# Side-chain swaps in a nanobody against a leucine-rich repeat protein

## The starting design

The starting design is a 123-residue nanobody (VHH) modelled against a leucine-rich repeat-containing protein from Paenibacillaceae, of which the sequence shown may be a single domain. All structures and binding effects described here are computed predictions, not laboratory measurements.

Target: MLGQLVNLRTLELEEVSLSNLEFLRNCPNLQRVKLKDSSIQDASALAMLESLHSLELSGCPNLGKLEELGKSASLRKITASFAQFALLKDRFDRKIDFSTITGSMTDEEDEIWYAYLKS

Starting nanobody: QVQLVESGGGLAKPGGSLRLSCVATGTDLLILLGGWYRQAPGKDRELVAEISLDGTANYADSVKGRFTISRDDAKNAVYLQMSDLKSEDTAVYYCNIMALPFSGTRARSGDYWGQGTRVTVSS

Residues are numbered sequentially along each chain, without an antibody scheme. The binder's CDR3 runs alongside a target strand, where its Thr105, Ala107 and Ser109 form backbone hydrogen bonds with target Arg9, Thr10 and Glu12. From the same loop, Met98, Leu100 and Phe102 meet mostly nonpolar side chains, and Arg108 pairs with target Glu12 and Glu14. Binder Leu30 and Leu32 in CDR1 and Leu53 in CDR2 gather around the target's helical Phe23, while binder Asp54 hydrogen-bonds to target Asn20.

Each round makes a swap in the best design so far, the incumbent, and is judged against it.

## Round 1: L33N

Binder Leu33, a CDR1 residue that only grazes target Ser17, becomes asparagine. The variant ranks higher and becomes the incumbent. Asn33 has no consistent target contact in this model, but binder Asp28 gains a hydrogen bond to target Gln4. A polar group may suit this lightly engaged position better than leucine, although the local contacts do not explain the gain.

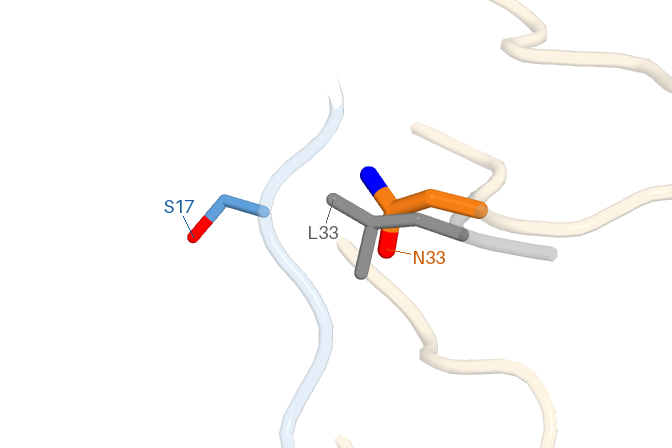
The L33N swap beside target Ser17, with the old side chain in gray, the new one in orange and the target in blue. These views use one predicted model apiece and draw its polar contacts as dashes; the text follows the consensus of the predictions, so the two can differ.

## Round 2: L53W

Tryptophan replaces binder Leu53, which rests on target Phe23. This design ranks far lower and is set aside. Trp53 reaches target Glu22, Phe23, Arg25 and Asn26, and the pose shifts. Contacts form near the target's N-terminus, but binder Met98 and Leu100 lose their packing and the Asp28 hydrogen bond disappears. The large ring probably pulls the nanobody out of a better overall fit.

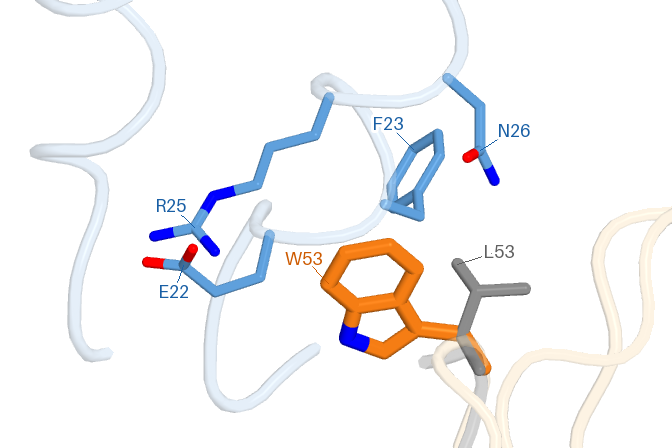
L53W with target Glu22, Phe23, Arg25 and Asn26, the old binder superimposed on the new pose.

## Round 3: L32Q

Binder Leu32, another neighbor of target Phe23, is swapped for glutamine. The result ranks far lower than the incumbent. No reliable pose emerges, so its contacts cannot be read. One plausible cause is the cost of stripping water from an amide to place it against a nonpolar surface.

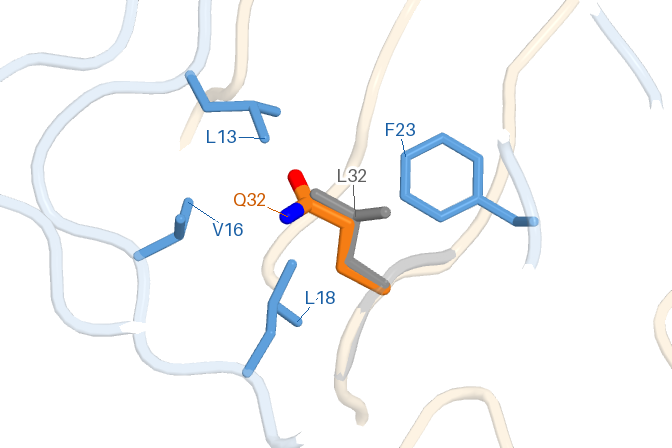
L32Q overlaid on the earlier pose, with target Leu13, Val16, Leu18 and Phe23.

## Round 4: R106H

In CDR3, binder Arg106 brushes target Leu8 and Thr10 and is changed to histidine. The ranking is essentially unchanged, and arginine stays. His106 lies against target Thr10 and Glu12 and hydrogen-bonds to the latter. These contacts may merely offset the loss of a positive charge near an acidic strand.

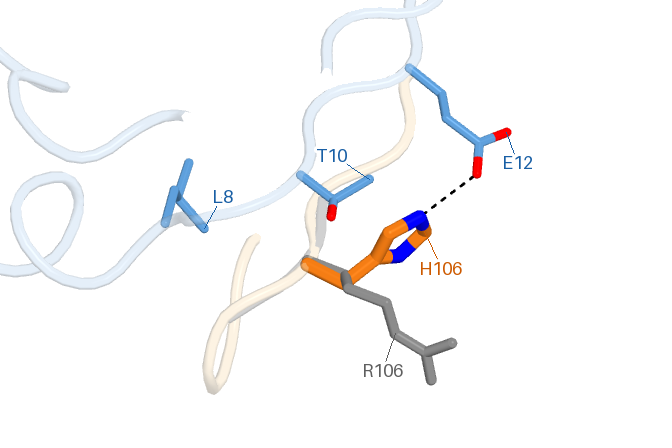
R106H alongside target Leu8, Thr10 and Glu12.

## Round 5: S109K

Lysine takes the place of binder Ser109, which pairs backbones with target Glu12, touches Leu13 and hydrogen-bonds to the Glu14 backbone. The swap ranks far lower and is dropped. Lys109 keeps those interactions and adds packing on target Glu14 and Val16, while binder Leu30 and Leu100 also gain contacts. The contacts therefore do not explain the fall, though a long, charged side chain may be costly to accommodate so close to the strand.

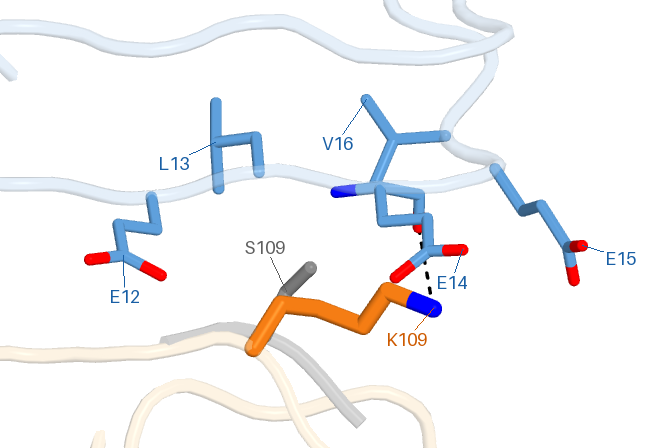
S109K beside the target segment from Glu12 to Val16.

## Round 6: L30W

Binder Leu30, which leans on target Phe23, becomes tryptophan. The variant ranks lower, leaving the incumbent in place. Trp30 spreads across target Leu2, Leu5, Phe23, Asn26 and Cys27, and binder Arg106 gains a salt bridge to target Glu12. However, the hydrogen bond from binder Asp28 to target Gln4 is lost, suggesting that the added bulk disturbs how CDR1 sits.

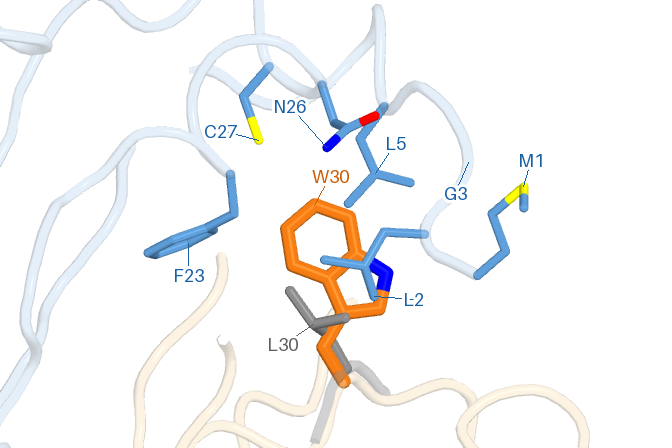
L30W among target residues including Leu2, Leu5, Phe23, Asn26 and Cys27.

## Round 7: D28Q

Glutamine is substituted for binder Asp28, which both touches and hydrogen-bonds to target Gln4. The two designs rank about level, so aspartate is retained. Gln28 also bonds to target Gln4, and binder Leu100 picks up contact with target Phe23. A neutral amide apparently serves as well here as a carboxylate.

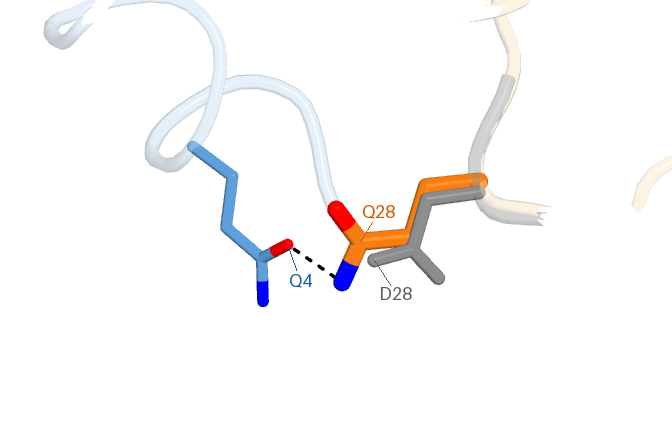
D28Q next to target Gln4.

## Round 8: L32W

This round puts tryptophan at binder Leu32, beside target Phe23. It ranks far lower, and leucine remains. Trp32 contacts target Leu13, Val16, Leu18 and Phe23, but binder Leu53 no longer packs against that phenylalanine. Hydrophobic character alone seems insufficient, perhaps because the larger ring crowds a surface that several binder residues share.

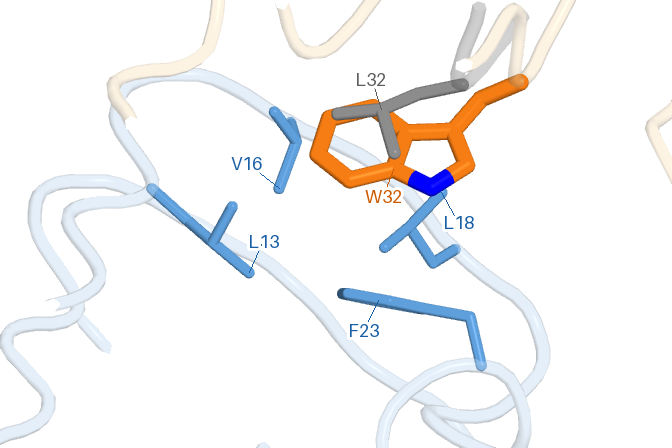
L32W facing target Leu13, Val16, Leu18 and Phe23.

## Round 9: M98Y

Binder Met98 sits against target Val16 and is exchanged for tyrosine. The design ranks lower and is not kept. Tyr98 makes only glancing contact with target Glu15 and Val16. A flexible methionine can probably settle against the valine in a way that a rigid aromatic ring cannot.

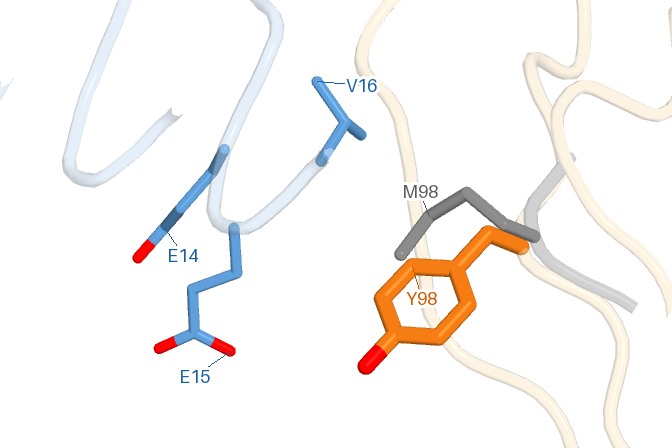
M98Y near target Glu14, Glu15 and Val16.

## Round 10: L100W

Binder Leu100, in contact with Leu11 on the target strand, becomes tryptophan. Against the incumbent, it ranks far lower. Trp100 covers target Leu11, Leu13 and Phe23, and binder Arg106 forms a salt bridge to target Glu12. Meanwhile, binder Leu30 parts from target Phe23 and binder Phe102 from target Gln4. The ring appears to win its contacts at its neighbors' expense.

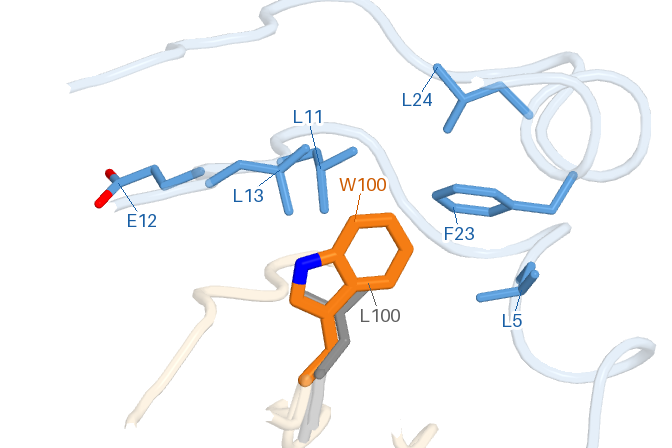
L100W with target Leu5, Leu11, Glu12, Leu13, Phe23 and Leu24.

## Round 11: L30M

Methionine replaces binder Leu30 at its contact with target Phe23. This variant ranks higher, and the incumbent now carries L30M/L33N. Met30 keeps the contact with Phe23, while binder Arg106 gains a salt bridge to target Glu12. That bridge also appears with L30W and L100W, so it does not ensure a gain. The unbranched methionine may preserve nonpolar packing while letting the surrounding loops settle more easily than leucine or tryptophan allows.

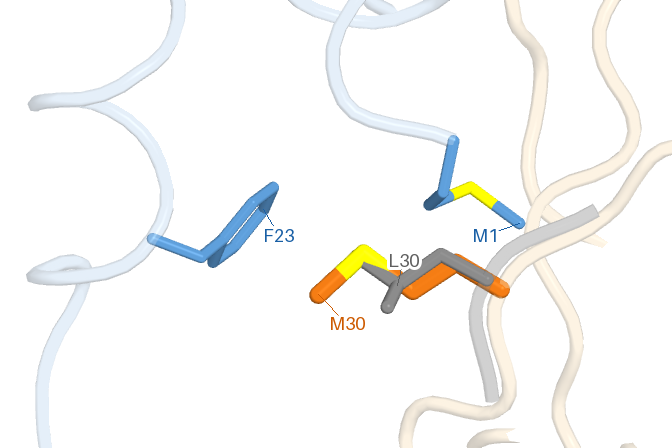
L30M with target Met1 and Phe23.

## Round 12: F102N

Binder Phe102, which in the incumbent lies against target Met1, Gln4, Leu5 and Leu8, is changed to asparagine. The outcome is a far lower rank, and phenylalanine stays. Asn102 touches and hydrogen-bonds to target Gln4 but loses the other partners. A polar bond is probably poor compensation for uncovering this largely hydrophobic patch.

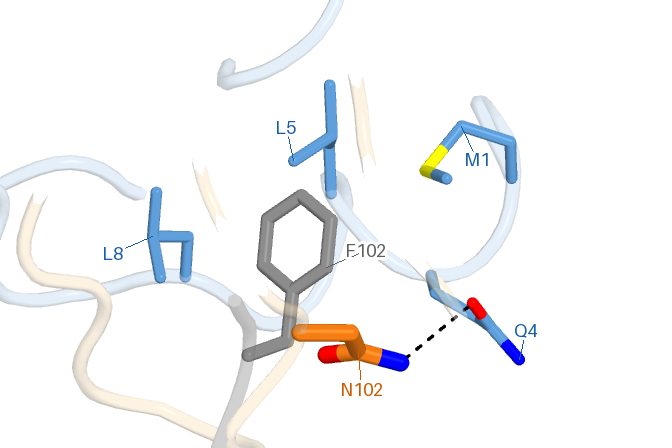
F102N beside target Met1, Gln4, Leu5 and Leu8.

## Round 13: R108N

Asparagine is tried at binder Arg108, which rests on target Glu12 and forms salt bridges with Glu12 and Glu14. The rank hardly moves, and the incumbent stands. Asn108 still packs against Glu12, without the bridges. They apparently contribute little net benefit, as is common when charged groups can be solvated by water instead.

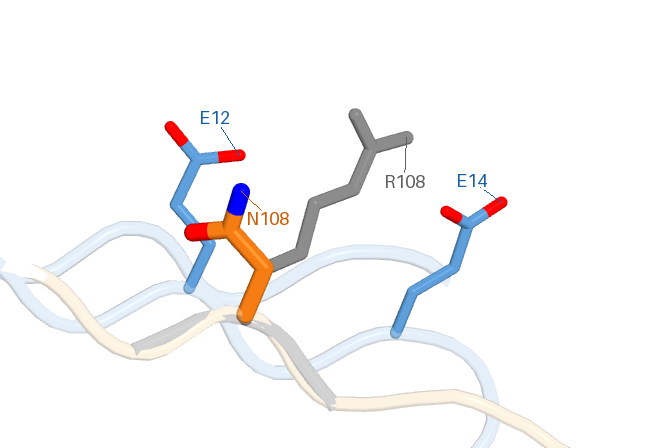
R108N opposite target Glu12 and Glu14.

## Round 14: L32R

Binder Leu32, now only lightly touching target Leu13, Val16, Leu18 and Phe23, becomes arginine. The variant ranks far lower and is discarded. It cannot be placed on the target with confidence. Taken with the glutamine and tryptophan swaps, this suggests a site that needs a nonpolar side chain of moderate size, even when its direct contacts look slight.

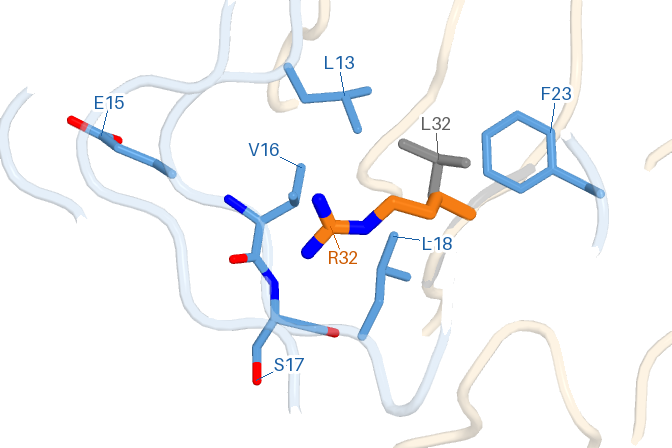
L32R overlaid on the earlier pose, with target residues including Leu13, Val16, Leu18 and Phe23.

## Round 15: R108P

Proline replaces binder Arg108, the salt-bridge partner of target Glu12 and Glu14. This design ranks far lower, so arginine is kept. Pro108 scarcely reaches Glu12. Lost charge is an unlikely explanation, since asparagine is tolerated. More probably, proline's constrained ring strains the backbone between binder Ala107 and Ser109, although their hydrogen bonds to the target strand are not seen to break.

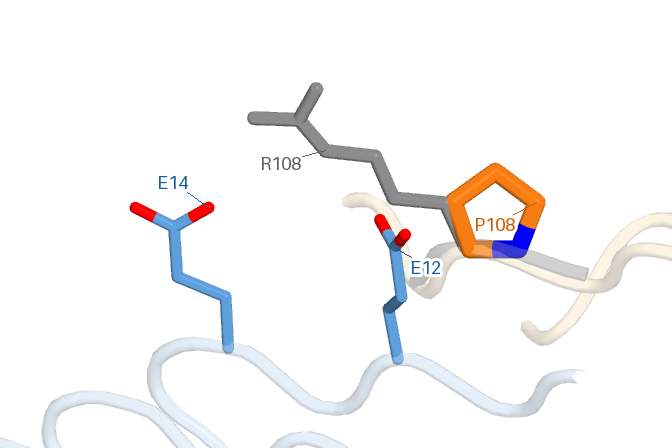
R108P opposite target Glu12 and Glu14.

## The final design: L30M/L33N

The best design overall is L30M/L33N, which ranks far higher than the start and has a confidently predicted interface.

Final nanobody: QVQLVESGGGLAKPGGSLRLSCVATGTDLMILNGGWYRQAPGKDRELVAEISLDGTANYADSVKGRFTISRDDAKNAVYLQMSDLKSEDTAVYYCNIMALPFSGTRARSGDYWGQGTRVTVSS

In this model, binder Asn33 hydrogen-bonds to the backbone of target Ser17, a contact that is not steady when the swap first enters. Binder Asp54 now bonds to target Ser19 instead of Asn20.

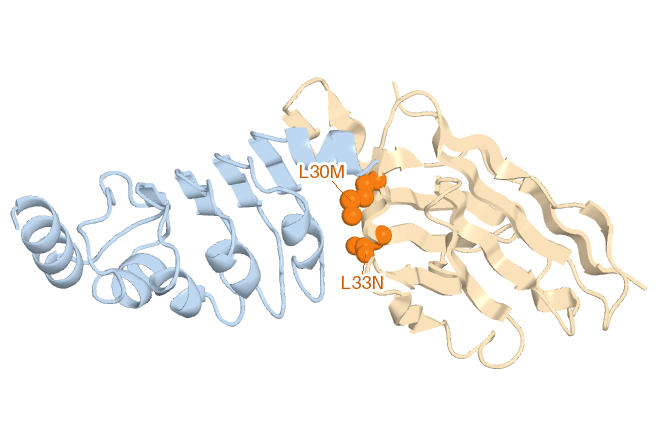
The whole final complex, with the target in pale blue, the binder in pale orange and the side chains changed by L30M/L33N as orange spheres.

## What this target wants from a binder

The predictions favor a CDR3 backbone paired with target Arg9, Thr10 and Glu12 through binder positions 105, 107 and 109, supported by closely fitted hydrophobic packing. Around target Phe23, the preferred binder residues are methionine at 30 and leucine at 32 and 53. Binder Met98 suits target Val16, binder Leu100 suits target Leu11, and the aromatic Phe102 covers the target's N-terminal patch. Small polar residues are favored at binder positions 33 and 109, asparagine and serine respectively. Binder positions 28, 106 and 108 each accept the polar alternative tried, so their charges appear dispensable individually.

The swaps to avoid are tryptophan at 30, 32, 53 or 100, tyrosine at 98, polar or charged residues at 32, asparagine at 102, proline at 108 and lysine at 109. Larger side chains often touch more of this target yet rank lower, so predicted binding seems to depend more on how well neighboring residues fit together than on how far any one of them reaches.